Engineer: A tryptophan sits in a loop near the target's C terminus, at a site that also includes several strands. The target is a bacterial HigB family toxin from a type II toxin-antitoxin system.

Its sequence is: MRVISRRSLREFWEKHSTAKNSLLLWYDRITKSSIENFAQLRQLFPSADLVGNFTVFNISGNNYRLITYIDYQAQIIFIRDVLIHADYDKENWKNDEWFNNP

The starting design, an 86-residue minibinder, is: SAEEIIDEAISIIEGMLRRVTKKHKYLLNKLREVLKQANEDVLEEFIIFLGSYRVENGHKYVTDFEEFYNLAEKEAKELIERARQQ

Computed backbone of the complex, before any changes:
């Protein structure tokens, strides 16, 4: 699958260096995979959560949340946000136009 | 590479069509020529535009491709122009 974009991951780990290795492992696994649905995704990422239109990954245990939109047909994962746990709990990431698309 | 990202953008658009006709391919070739003026960062922004379009339209097939083409060409040119001003 293609990740749009690795730049979003890099910008986050430049501010949060402890996220770097976990985000790179996530990136490597995603880019080497052809995942067709959420059930297959959960086999590779058992803690992944489907919240509205978004797939949320745990990074470095519970320290970070990776907020994505997955277009399975196009084989693209869009990075919508990368958050520390405290910012995830504020739920501002749910204000993204892609989250509430009916 | 930029060429690989362009090919992916075109493939995404082809997936938005029930069937790819000769008229569609003519317009897609014109879009390729526009996208060749873009760097990789601009091309990734264009793919985000395509993603936004697909989400906002409920992943439905495009029925008026000429209308879509005009929108996509305009967005590509605007993204390219903004990048040149930075």
């Amino acid at each position: 699958m293609r990740v749009i974009s690795r730049r979003s991951l890099r910008e986050f780990w430049e501010k949060h260096s402890t996220a770097k290795n976990s985000l790179l492992l996530w990136y490597d696994r995603i880019t080497k995979s052809s995942i067709e649905n959420f059930a297959q995704l959960r086999q590779l990422f058992p803690s992944a959560d489907l919240v509205g239109n978004f797939t949320v990954f745990n990074i470095s245990g519970n320290n970070y949340r990776l907020i994505t939109y997955i277009d399975y047909q196009a084989q693209i994962i869009f990075i919508r946000d990368v958050l520390i746990h405290a910012d995830y709990d504020k739920e501002n990431w749910k204000n993204d136009e892609w989250f509430n698309n009916p | 590479s930029a060429e690989e990202i362009i090919d992916e953008a075109i493939s995404i658009i082809e997936g938005m069509l029930r069937r790819v006709t000769k008229k569609h391919k003519y317009l897609l070739n014109k879009l390729r020529e526009v996208l060749k003026q873009a760097n990789e960062d601009v091309l990734e922004e264009f793919i985000i535009f395509l993603g936004s379009y697909r989400v906002e339209n409920g992943h439905k097939y495009v029925t008026d491709f000429e209308e879509f083409y005009n929108l996509a060409e305009k967005e590509a040119k605007e993204l390219i122009e903004r990048a040149r001003q930075q």

What does the binder mutation E4L do?

Analyst: All the structures and outcomes I describe are computed, and none has been checked by experiment. Glu4, in helix 1, only grazes the target's Arg2. With leucine the modelled interface deteriorates. No reliable pose emerges, so the contacts cannot say why.

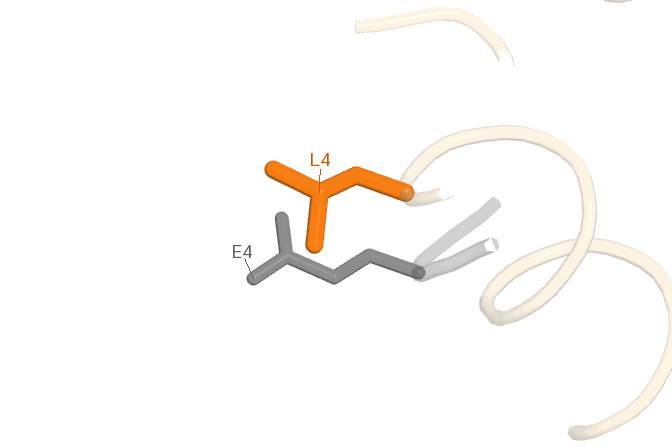
E4L, with the old side chain gray and the new one orange; target residues, blue in other close-ups, are too distant to appear. Throughout, dashed lines are the polar contacts of just the one model drawn; some don't hold up in repeat predictions, and the text doesn't count them.

Engineer: Back on the starting design, what about E8L?

Analyst: Glu8, also in helix 1, lies against the target's Arg2 in a salt bridge. The modelled interaction gets stronger, making this the best design so far. Leu8 still touches Arg2 and reaches the target's Ile76, while binder Ser52 gains a hydrogen bond to target Trp98. Covering a nonpolar strand residue seems worth more here than pairing charges.

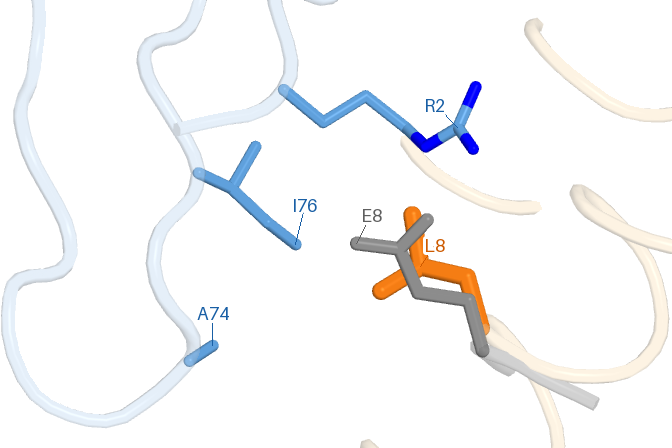
E8L beside the target's Arg2, Ala74 and Ile76.

Engineer: And adding S52D?

Analyst: Ser52, in helix 3, rests against the target's Trp98 and hydrogen-bonds to it. The modelled interface improves, so S52D joins E8L. Aspartate keeps both contacts and may accept the indole's hydrogen bond more readily, though contacts shift elsewhere too: the target's Arg7 trades binder Glu44 for Glu45.

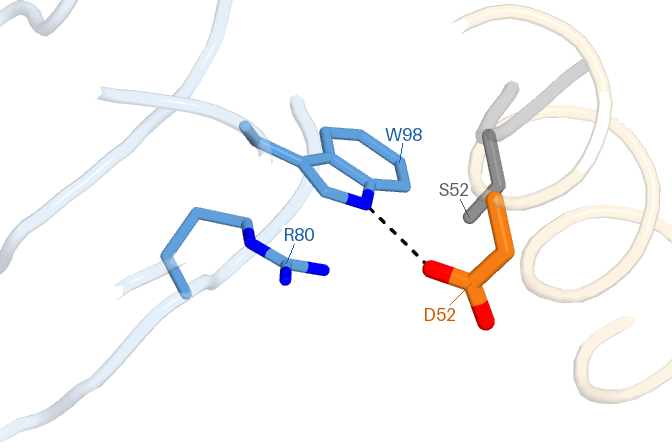
S52D with the target's Arg80 and Trp98.

Engineer: How does D41P+E45D+I47T fare?

Analyst: In helix 3, Asp41 and Glu45 form salt bridges with the target's Arg7, and Ile47 covers its Ile4 and Phe78. The modelled interaction gets much weaker, with no dependable pose. Proline may disturb the helix, aspartate shortens the reach, and threonine offers less nonpolar surface, but this step cannot separate them.

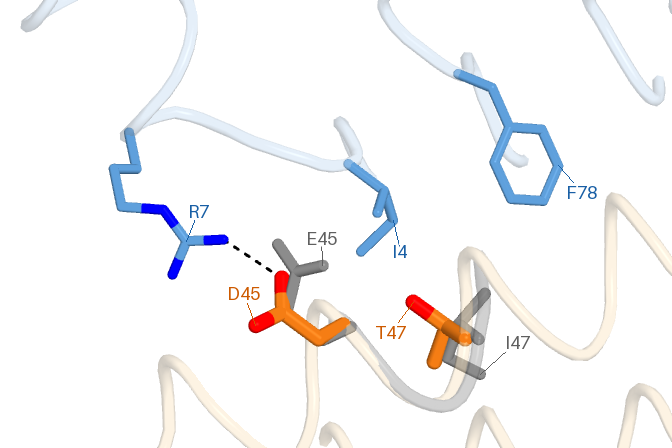
E45D+I47T near the target's Ile4, Arg7 and Phe78.

Engineer: What happens with D52L?

Analyst: Asp52 touches the target's Trp98 and shares a hydrogen bond with it. The modelled interface holds about level, so aspartate stays. Leucine lies against the target's Glu97 and Trp98, suggesting that nonpolar contact can make up for the hydrogen bond.

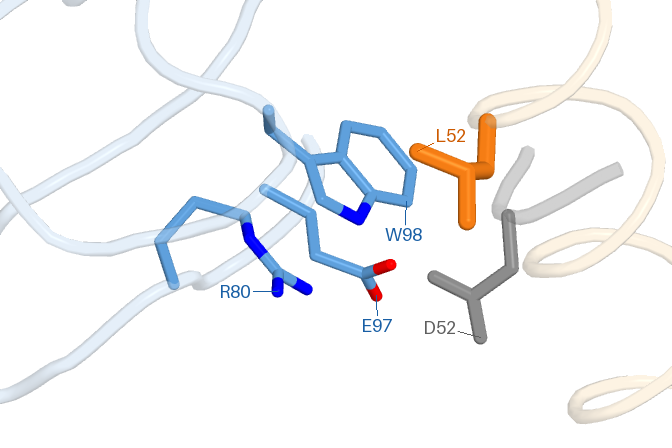
D52L among the target's Arg80, Glu97 and Trp98.

Engineer: And I12V?

Analyst: Ile12, in helix 1, leans on the target's Ile76. There is little change in the modelled interaction, and the mutation is not kept. Valine only brushes the target's Ala74 and Ile76, while binder Leu8 gains contact with target Arg2, perhaps compensating.

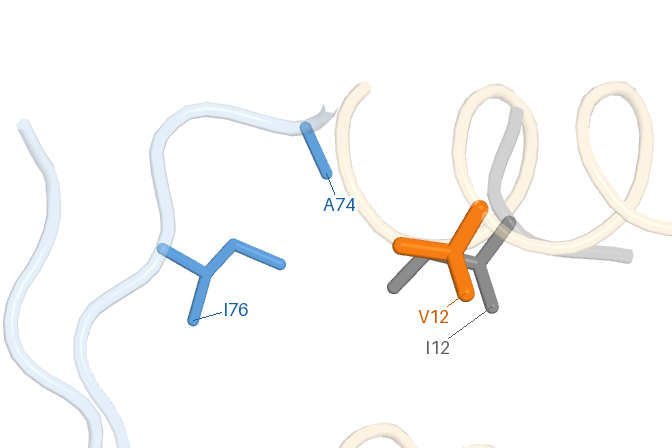
I12V facing the target's Ala74 and Ile76.

Engineer: What does I48L do?

Analyst: Ile48, in helix 3, contacts the target's Ile4. The modelled interface is essentially unchanged, and isoleucine stays. Leucine meets the target's Trp98 instead, apparently an even exchange of nonpolar partners.

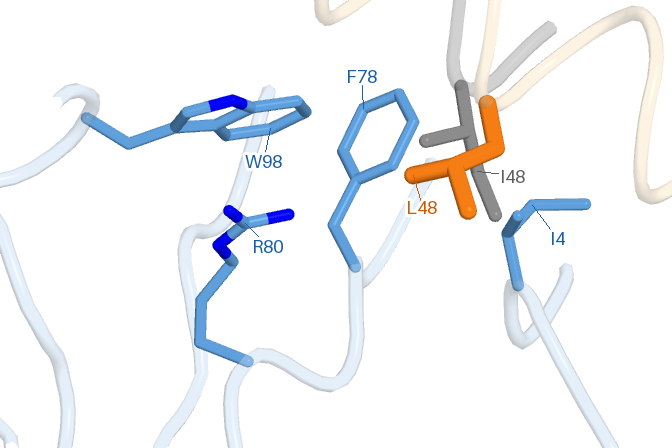
I48L with the target's Ile4, Phe78, Arg80 and Trp98.

Engineer: How about D41F+I47W+H59F?

Analyst: Asp41 pairs with the target's Arg7, Ile47 sits on its Ile4 and Phe78, and His59, in a binder loop, hydrogen-bonds to the backbone of target Asn101. The modelled interface deteriorates sharply, leaving the binder's placement uncertain. Lost polar contacts or crowding by tryptophan could each contribute.

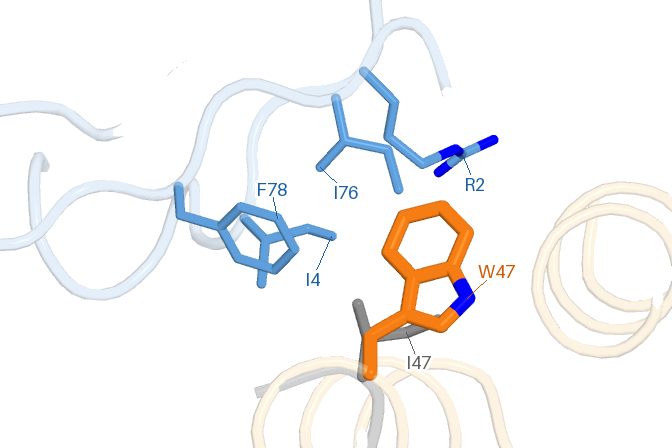
I47W amid the target's Arg2, Ile4, Ile76 and Phe78.

Engineer: And I5M?

Analyst: Ile5, in helix 1, rests on the target's Arg2. Methionine makes the modelled interaction far weaker. It finds no lasting target contact, the pose shifts, and binder Glu44 leaves target Ile4. The branched isoleucine may help seat the binder in a way that flexible methionine cannot.

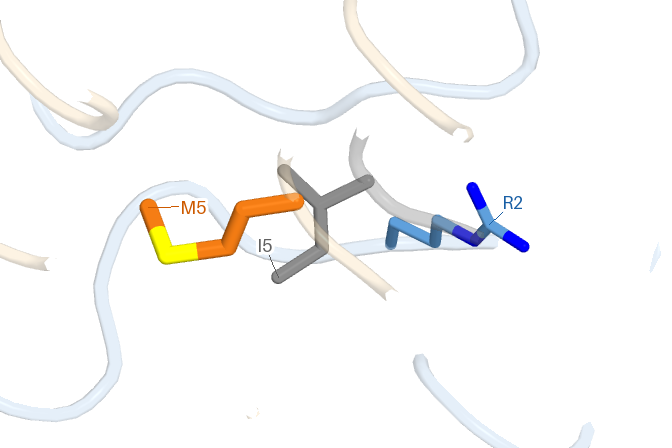
I5M next to the target's Arg2.

Engineer: What comes of S1Q+D52V+H59T?

Analyst: Ser1, at the binder's tip, skims the target's Arg2; Asp52 hydrogen-bonds to its Trp98, and His59 to its Asn101 backbone. The modelled interface deteriorates greatly, and no trustworthy pose remains. Since leucine is tolerated at 52, losing aspartate is probably not the whole explanation. Valine's poorer fit to a helix or the loss of histidine might matter.

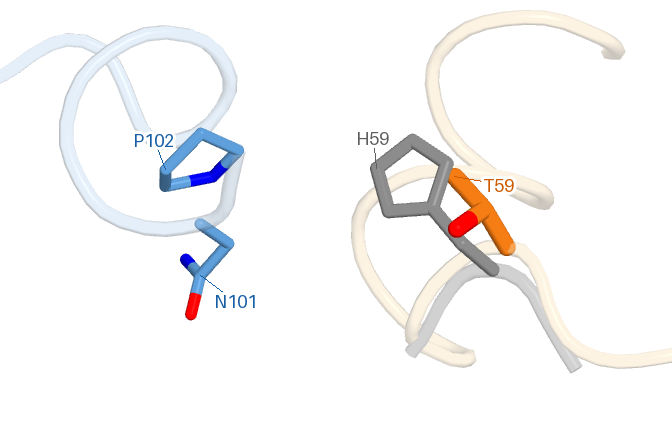
H59T, laid onto the earlier design's pose, with the target's Asn101 and Pro102.

Engineer: What about V55T?

Analyst: Val55, in helix 3, nestles against the target's Glu97, Trp98 and Asn101. The modelled interaction gets much weaker. Threonine touches the same residues, so the contacts don't explain it. Its shape resembles valine's, with a hydroxyl replacing a methyl, and shielding that polar group from water may be costly.

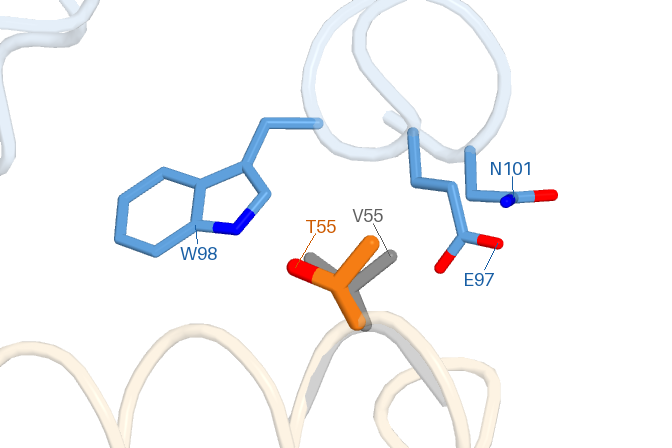
V55T against the target's Glu97, Trp98 and Asn101.

Engineer: And E45Q+V55Y+H59S?

Analyst: Glu45 pairs with the target's Arg7, Val55 meets its Trp98 loop, and His59 bonds to its Asn101 backbone. Here the modelled interface deteriorates severely, without a reliable pose. Tyrosine may be too bulky, but a charge and the histidine disappear along with the valine, so the cause stays open.

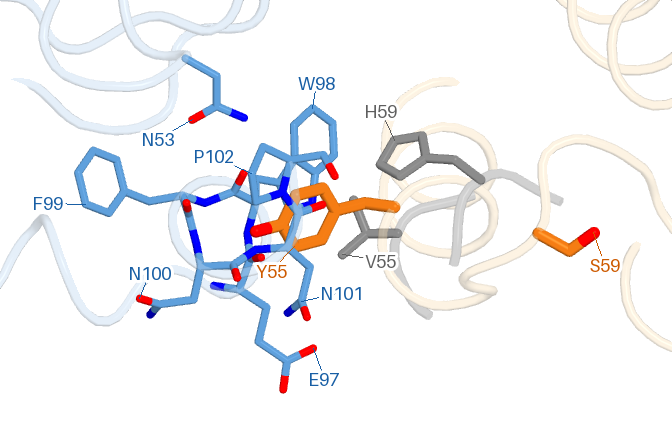
V55Y+H59S, laid onto the earlier design's pose, near the target's Asn53 and Glu97 through Pro102.

Engineer: What does E56R change?

Analyst: Glu56, in helix 3, sits near the like-charged Glu97 of the target. The modelled interaction stays about the same, so the best design so far is still E8L+S52D. Arginine forms a salt bridge with Glu97, and binder His59 reaches target Pro102. Competition from water may limit what that bridge is worth.

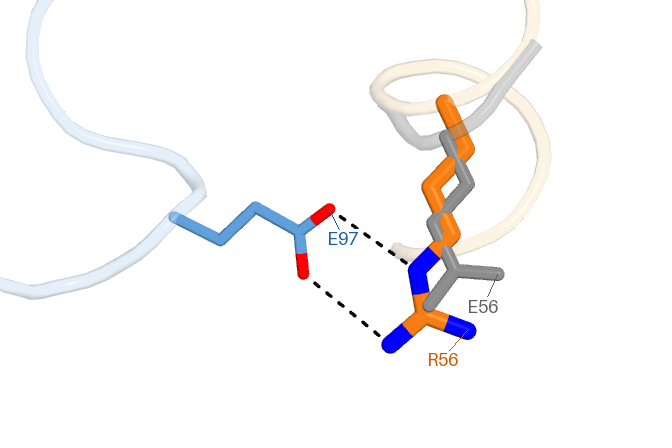
E56R opposite the target's Glu97.

Engineer: How does L8Q compare?

Analyst: Leu8 lies on the target's Ile76. With glutamine the modelled interaction gets weaker. Gln8 touches the target's Arg2 and Ile76, and hydrogen-bonds to Arg2 and the backbone of its Ala74 and Gln75. Those bonds may not repay the cost of shedding water, consistent with leucine also outdoing glutamate here.

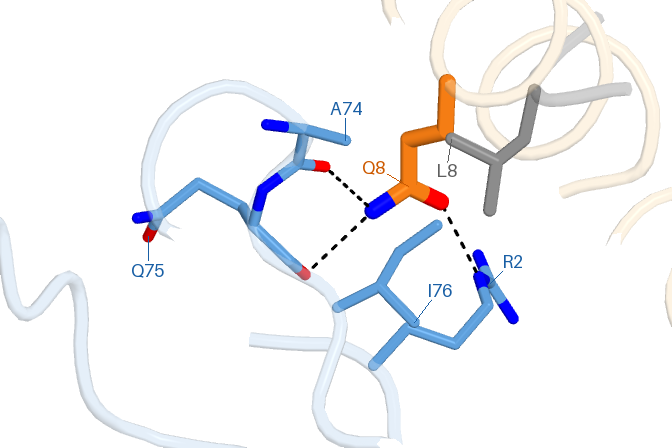
L8Q with the target's Arg2, Ala74, Gln75 and Ile76.

Engineer: And I12V+D52L+E56K?

Analyst: Ile12 contacts the target's Ile76, Asp52 bonds to its Trp98, and Glu56 faces its Glu97. The modelled interface improves, and this becomes the best design so far. Val12 makes only light contact, Leu52 covers target Glu97 and Trp98, and Lys56 lies along Glu97, forming a salt bridge and a hydrogen bond to its backbone. Binder Ile48 also reaches target Trp98, and binder Arg54 bonds to target Gln73.

I12V and D52L are each neutral alone, and E56K never appears alone, so none can take the credit. Replacing both acids near Glu97 while adding a positive charge may help jointly.

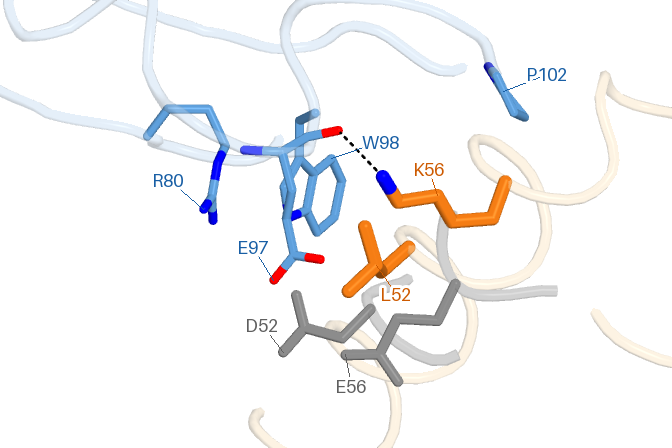
D52L+E56K beside the target's Arg80, Glu97, Trp98 and Pro102.

Engineer: On that design, what does V55E do?

Analyst: Val55 now sits against the target's Tyr69 and Trp98. The modelled interface deteriorates, so valine stays. Glutamate hydrogen-bonds to the target's Asn53 and Tyr69 and still touches the tyrosine, but loses Trp98. As with threonine, a polar group seems poorly suited to this spot.

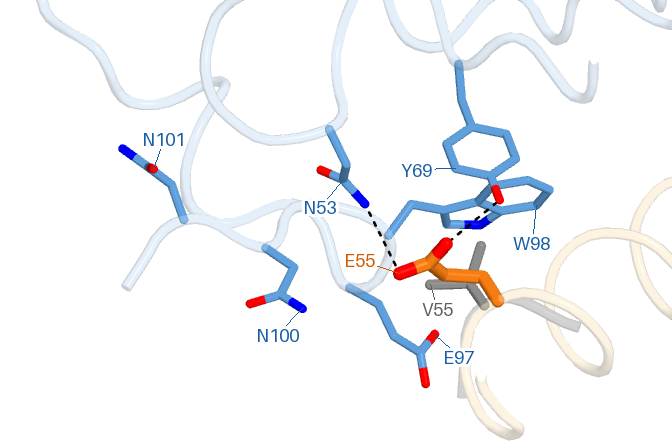
V55E among the target's Asn53, Tyr69, Glu97, Trp98, Asn100 and Asn101.

Engineer: Which design is best overall?

Analyst: The one carrying E8L+I12V+S52L+E56K relative to the start. Its modelled interaction is far stronger than the starting design's, and its interface is predicted with confidence.

Its sequence is: SAEEIIDLAISVIEGMLRRVTKKHKYLLNKLREVLKQANEDVLEEFIIFLGLYRVKNGHKYVTDFEEFYNLAEKEAKELIERARQQ

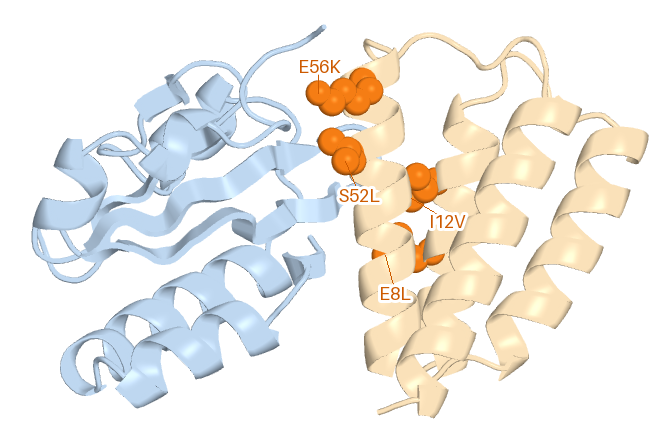
The whole final complex, with the target pale blue, the binder pale orange and side chains that differ from the start as orange spheres.

Engineer: So what does this target want from a binder?

Analyst: The predictions favor nonpolar cover for its strands and its tryptophan. From binder helix 1, Ile5 meets target Arg2, and Leu8 spans target Arg2 and Ile76. From helix 3, Ile47 and Ile48 cover target Ile4 and Phe78, while the binder's Ile48, Leu52 and Val55 gather around target Trp98. There is some latitude: binder position 12 accepts isoleucine or valine, 48 isoleucine or leucine, and 52 aspartate or leucine.

Around that core, the favored design pairs binder Asp41 with target Arg7, binder Arg54 with target Asp71, binder Lys56 with target Glu97, and binder His59 with target Tyr69. These binder residues, like Ile47, are never weighed singly, so their individual worth is uncertain.

The predictions argue against leucine at binder position 4, methionine at 5, glutamate or glutamine at 8, and threonine or glutamate at 55. At 8 and 55 they favor a nonpolar side chain even when a polar one offers extra hydrogen bonds.